Client: The target is an Imm21 family immunity protein from Roseobacteraceae: MTTSYDWIDTAGGPFLLIEEDLLPSWRGTEGWTFETHGDDDSDYSRACEVQDWVAPITCGTGLAYVLGGDVGALTWIETQGFDGGFLVQWLGIDDEAEILPALRSPQMTELLASDKAEKCTITVKEPGALRLLQAAEIGDNIVAPTLSLRLQAGTYRVSSACSETETLIIIVRRLMRQELSMHPDP

The starting design is a 94-residue minibinder: DEEFIKNVLIYVILMLFNLGKNIVRVILFAAHKIRFVLRKAIEEGATSEESIEEVVETIKEIIEKAIEEIKELIESYKEKIAEYLKKQLKKAKQ

In silico complex, binder last:
Amino acid sequence: MTTSYDWIDTAGGPFLLIEEDLLPSWRGTEGWTFETHGDDDSDYSRACEVQDWVAPITCGTGLAYVLGGDVGALTWIETQGFDGGFLVQWLGIDDEAEILPALRSPQMTELLASDKAEKCTITVKEPGALRLLQAAEIGDNIVAPTLSLRLQAGTYRVSSACSETETLIIIVRRLMRQELSMHPDP
Amino acid sequence: DEEFIKNVLIYVILMLFNLGKNIVRVILFAAHKIRFVLRKAIEEGATSEESIEEVVETIKEIIEKAIEEIKELIESYKEKIAEYLKKQLKKAKQ
Repeated sequence: MTTSYDWIDTAGGPFLLIEEDLLPSWRGTEGWTFETHGDDDSDYSRACEVQDWVAPITCGTGLAYVLGGDVGALTWIETQGFDGGFLVQWLGIDDEAEILPALRSPQMTELLASDKAEKCTITVKEPGALRLLQAAEIGDNIVAPTLSLRLQAGTYRVSSACSETETLIIIVRRLMRQELSMHPDP
Repeated sequence: DEEFIKNVLIYVILMLFNLGKNIVRVILFAAHKIRFVLRKAIEEGATSEESIEEVVETIKEIIEKAIEEIKELIESYKEKIAEYLKKQLKKAKQ
């Protein structure tokens, strides 16, 4: 099985998940002060304060989500049905063919269910509107590559952990759409 | 103008910081793999000249791969910076 992934990178800061309609409100490095080591109120500095693997951050009238922690390249691996997938961050990979077997392994399932995994939720308001980019970007003048996540609208449970084997070290963020009952009670 | 130059410089500096962080990451992954090789050798009691030489050769291969990855990172970031600068200079002329 041969698989090719679209990896994107950052300019040293975290990644951002953001819906398209909020992009113009994300100002990135606008107002960022290198000379004071980010002692400012820029969106980039706010994002850099996040230590959790996934945390909400205010953006205009809504929420974006910062993917904190490490700075390795990141890709999106969707599941069929557009109801979830994996954000996989490269810390060390000998062979990319090992990624899918690792994600499907019982060890991964156990890790992501365990109390070692960080848990949070994210909300997708519009189907297919979620974009992944580096937090340094200015939302209406993006210059670096981005990825689009093809996800149904809804609330997603996110489980995040660092997975480590002899030949593979990745940060995994698993998104799973939560089912909400829409059935009226009889 | 001076604001344009400042903004371009900030972005280039950030890319250089990311290059540095990625180089450290490659080194740490090499160290991780070497730790496993050494642990396995100790657990198996590698004492013959042939088994010791095999361990050393494996570690050399890990180091060589890390060096090549670092070279690729450096070339990749040089290309990213060059492409970015070309795009920005075209904007400045318009």

What does the site look like?

Consultant: Every structure and binding outcome here is a computer prediction, not a measurement. The binder's first helix spans the site. At one end, its Ile10, Ile13, Leu14 and Phe17 meet the target's aromatic Trp32, Phe34 and Tyr44. At the other, its Phe29, His32, Lys33, Arg35 and Phe36 face an acidic region containing target Asp94, Glu164 and Glu166. The second helix adds contacts, including target Asp9 and Val143.

Client: What does F29Y+K40R+K80F do to the binder?

Consultant: It gives a predicted gain and becomes the working design. Tyr29 keeps most of the old ring's contacts and adds hydrogen bonds to target Asp94 and the Thr167 backbone. Arg40 forms a salt bridge with target Glu166, where lysine had no steady partner. On the second helix, Phe80 trades a salt bridge to target Asp9 for a light touch on Pro145. The new polar contacts plausibly help, but no mutation is isolated.

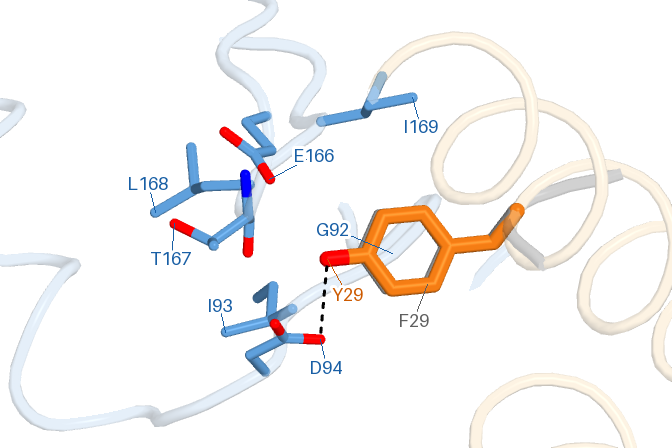
F29Y near target Asp94, Thr167 and Ile169, with the old side chain gray, the new one orange and target residues blue. The close-ups each come from a single predicted structure, whose polar contacts are dashed; a bond that most other predictions lack is treated as absent in the text.

Client: And I10T?

Consultant: Predicted binding is essentially unchanged, so Ile10 stays. Both side chains rest against target Trp32, suggesting that a smaller branched residue can serve here.

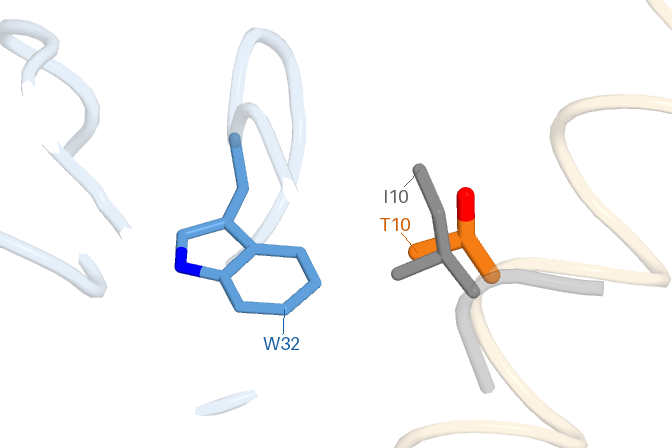
I10T beside target Trp32.

Client: How about L14S+M15S+Q88F?

Consultant: This variant is predicted to bind more weakly and is dropped. Leu14 lies against target Ala11, Trp32 and Tyr44, whereas serine only grazes Ala11. Ser15 also loosens contact with that alanine, Phe88 finds no steady partner, and binder Tyr11 loses its hydrogen bonds. Stripping hydrophobic bulk from the aromatic patch is a likely cause.

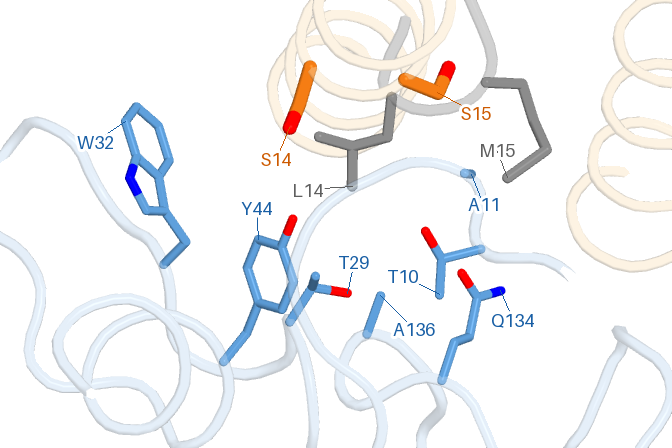
L14S+M15S near target Ala11, Trp32 and Tyr44.

Client: What happens with K33N+F36H+Y77F?

Consultant: It brings a large predicted loss. The mutations remove the charge that pairs with target Asp94, the phenyl ring against Glu166 and the hydroxyl bonded to Asp9. The variant cannot be placed reliably on the target, so its new contacts are unknown.

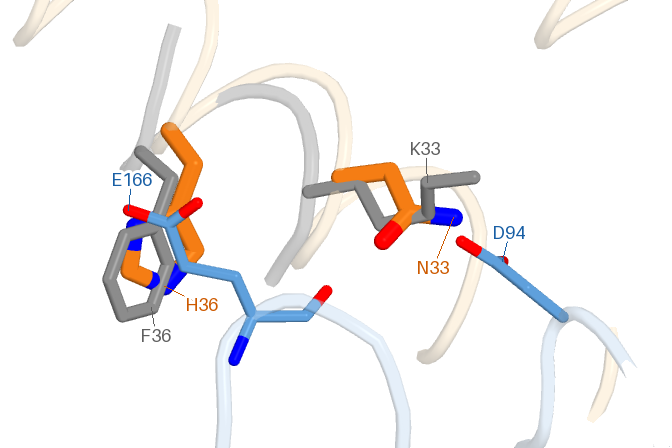
K33N+F36H with target Asp94 and Glu166.

Client: And N22K+Y29F+R40L?

Consultant: Predicted binding is sharply reduced. Phe29 cannot make tyrosine's hydrogen bonds, and Leu40 gives up the salt bridge to target Glu166. Binder Lys22 and Arg25 gain salt bridges to target Asp9 and Asp70, apparently without compensating. This fits a useful role for Tyr29 and Arg40, which both stay.

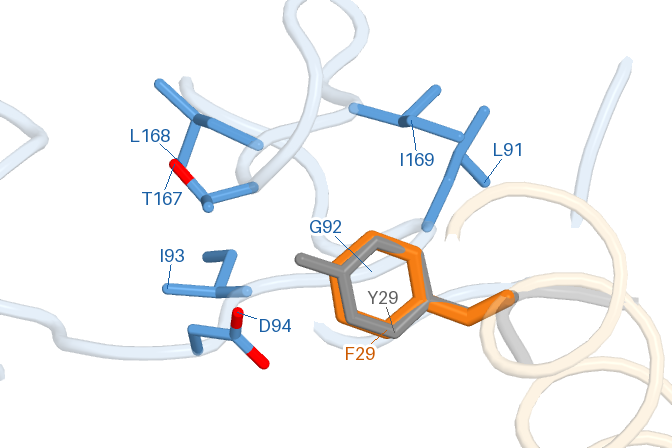
Y29F among target Gly92, Asp94, Thr167 and Ile169.

Client: What about Y11F alone?

Consultant: It is predicted to be tolerated, with no clear gain, so Tyr11 remains. Tyrosine hydrogen-bonds to target Gln134 and Glu137, while phenylalanine settles against Thr29 and Ala136. Either those bonds add little or the new packing offsets their loss.

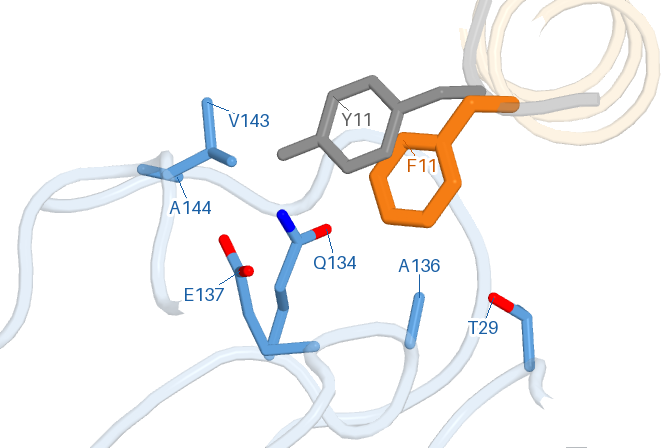
Y11F with target Thr29, Gln134, Ala136 and Glu137.

Client: How does N7Q+I13T+F17E fare?

Consultant: It is expected to enhance affinity, and all three mutations enter the working design. Position 17 exchanges ring contact with target Phe34 for a hydrogen bond to His37, a suitable donor for a carboxylate. Thr13 still meets target Phe34, and Gln7 newly brushes target Thr29 and Ile138. The histidine bond may explain the gain, though the contributions cannot be separated.

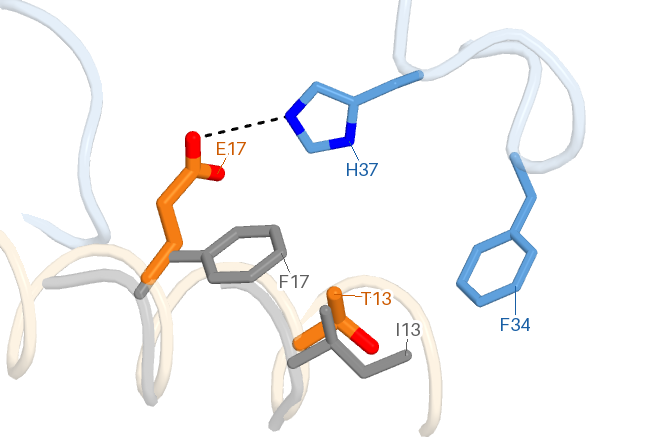
I13T+F17E beside target Phe34 and His37.

Client: And Q7M+E17F+F36L?

Consultant: That is predicted to be very damaging. Neither Met7 nor Phe17 holds a steady contact, so the bond to target His37 disappears. Leu36 still touches target Glu166, but may substitute poorly for a broad, flat ring.

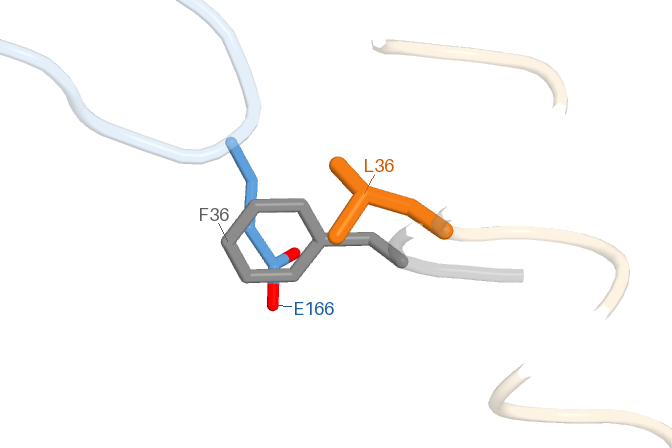
F36L against target Glu166.

Client: What does L14I do?

Consultant: This variant is predicted to bind more tightly and becomes the working design. Isoleucine keeps leucine's contacts with target Trp32 and Tyr44 and adds Gly12 and Thr29. Here a single mutation earns the credit, probably because branching nearer the backbone fits this surface better.

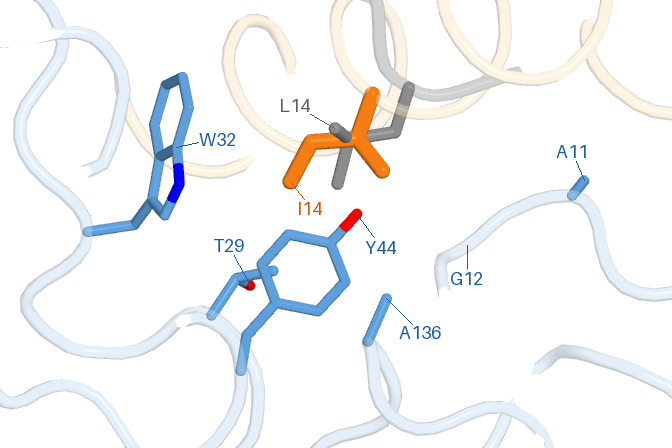
L14I among target Gly12, Thr29, Trp32 and Tyr44.

Client: What about L9A+Y11R+T58K?

Consultant: Predicted binding is about the same, and the variant is not adopted. Arg11 keeps a hydrogen bond to target Gln134 and forms a salt bridge with Glu137. Ala9 picks up target Phe34, while position 58 stays out of contact. Binder Ile14 loses target Trp32, so gains and losses may cancel.

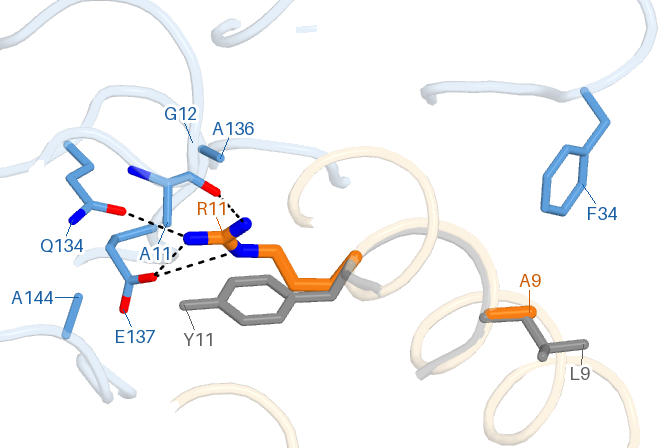
L9A+Y11R with target Phe34, Gln134 and Glu137.

Client: And M15F+K33Y+F36N?

Consultant: It is expected to reduce affinity greatly. In the working design, these positions contact target Ala11, Asp94 and Glu166, respectively. No trustworthy arrangement emerges for the variant, so blaming the lost Lys33 charge or Phe36 ring remains an inference.

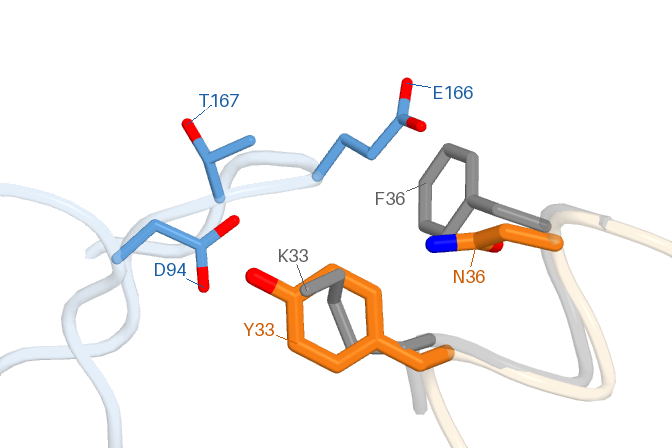
K33Y+F36N near target Asp94 and Glu166, with the variant laid onto the working design's pose.

Client: How does I10L+T13L+Q88Y compare?

Consultant: It is predicted to bind far more weakly. Leu10 keeps target Trp32 and swaps Thr29 for Phe34, which binder Leu13 also touches. Tyr88 loses glutamine's faint contact with target Val143, and binder Tyr11 lets go of target Glu137 and Val143. These modest shifts do not readily explain so large a loss.

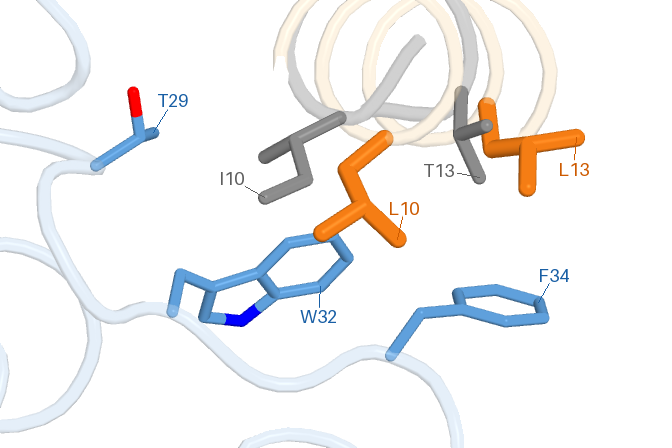
I10L+T13L beside target Thr29, Trp32 and Phe34.

Client: What about Y29Q+F36Q+K87R?

Consultant: The predicted loss is large. Glutamines replace the rings lying against target Gly92, Ile169 and Glu166, whereas binder Lys87 only skims target Val143. Losing the rings seems the likelier cause, but the variant's placement is too uncertain to tell.

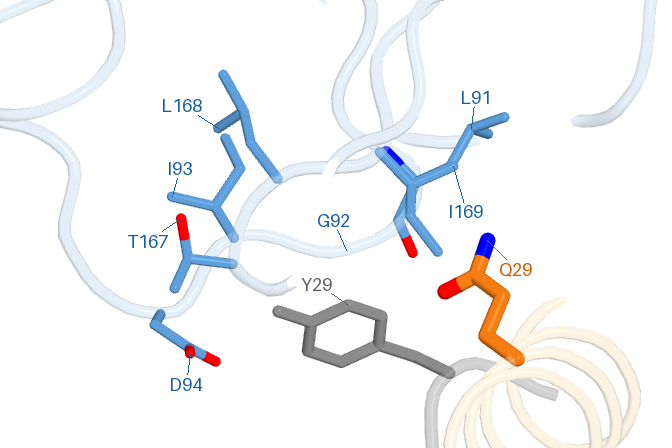
Y29Q near target Gly92, Asp94, Thr167 and Ile169.

Client: And H32S+F80V+K87Y?

Consultant: Predicted binding is much reduced. Ser32 keeps a hydrogen bond to target Glu164 but lacks histidine's packing and its bonds to the Thr165 and Glu166 backbone. Phe80 sits against target Ala11 and Ala144 in the working design, while neither Val80 nor Tyr87 engages the target. Serine and valine may simply be too short.

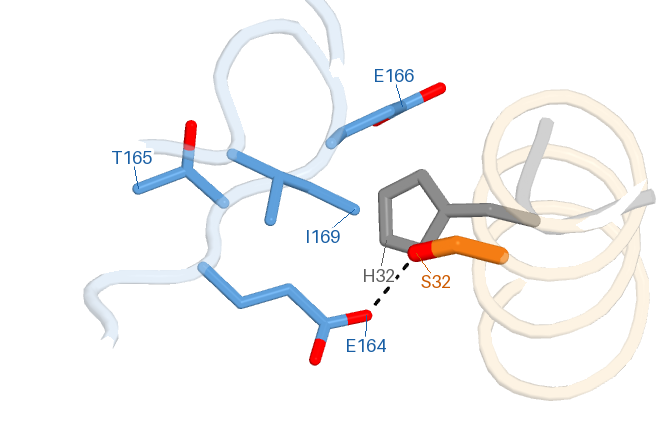
H32S with target Glu164, Thr165, Glu166 and Ile169.

Client: What does F36E+Y77S+F80E do?

Consultant: It is predicted to be severely damaging. Glu36 puts negative charge beside target Glu164 and Glu166, which probably repel it. Ser77 loses tyrosine's contact with target Ala11 and its hydrogen bond, now to the Thr10 backbone. Glu80 retains none of the ring's packing.

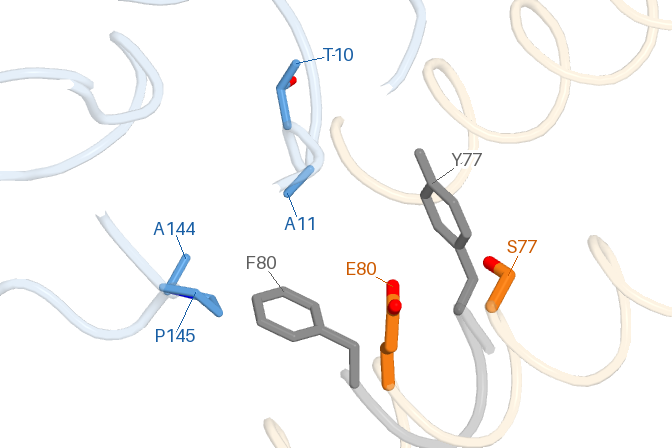
Y77S+F80E near target Thr10, Ala11 and Ala144.

Client: Which design comes out best overall?

Consultant: The one carrying N7Q+I13T+L14I+F17E+F29Y+K40R+K80F, with a confidently modelled interface and a large predicted gain over the start. Its sequence is: DEEFIKQVLIYVTIMLENLGKNIVRVILYAAHKIRFVLRRAIEEGATSEESIEEVVETIKEIIEKAIEEIKELIESYKEFIAEYLKKQLKKAKQ

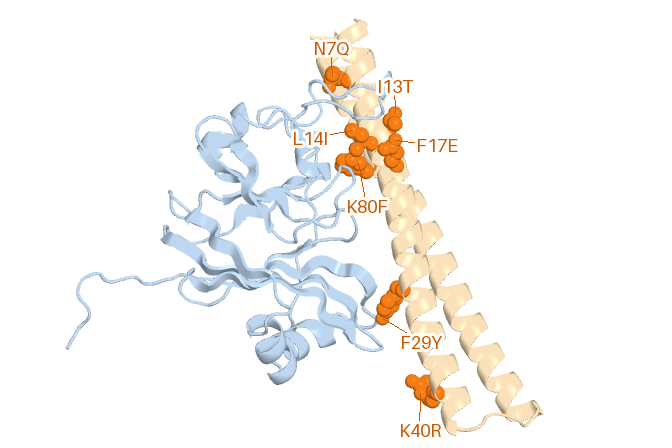
The final complex, with the target pale blue, the binder pale orange and side chains that differ from the start as orange spheres.

Client: So what does this target want from a binder?

Consultant: At the acidic end, the predictions favor rings, hydrogen-bond donors and positive charges. Binder Tyr29 and His32 combine packing with hydrogen bonds, Phe36 covers target Glu166, and binder Lys33, Arg35 and Arg40 pair with target Asp94, Glu164 and Glu166.

At the aromatic end, they favor a hydrophobic residue at binder position 14, with isoleucine ahead of leucine, and apparently a partner for target His37 such as Glu17. On the second helix, Tyr77 and Phe80 supply rings around target Ala11. There is some freedom, since binder position 10 accepts threonine and position 11 accepts phenylalanine or, alongside other mutations, arginine.

The predictions argue against small side chains at binder positions 14, 32, 77 and 80, and against negative charge facing the target's Glu164 and Glu166. Every variant replacing Tyr29, Lys33 or Phe36 shows a large predicted loss, always with other mutations present, so the cautious choice is to keep all three.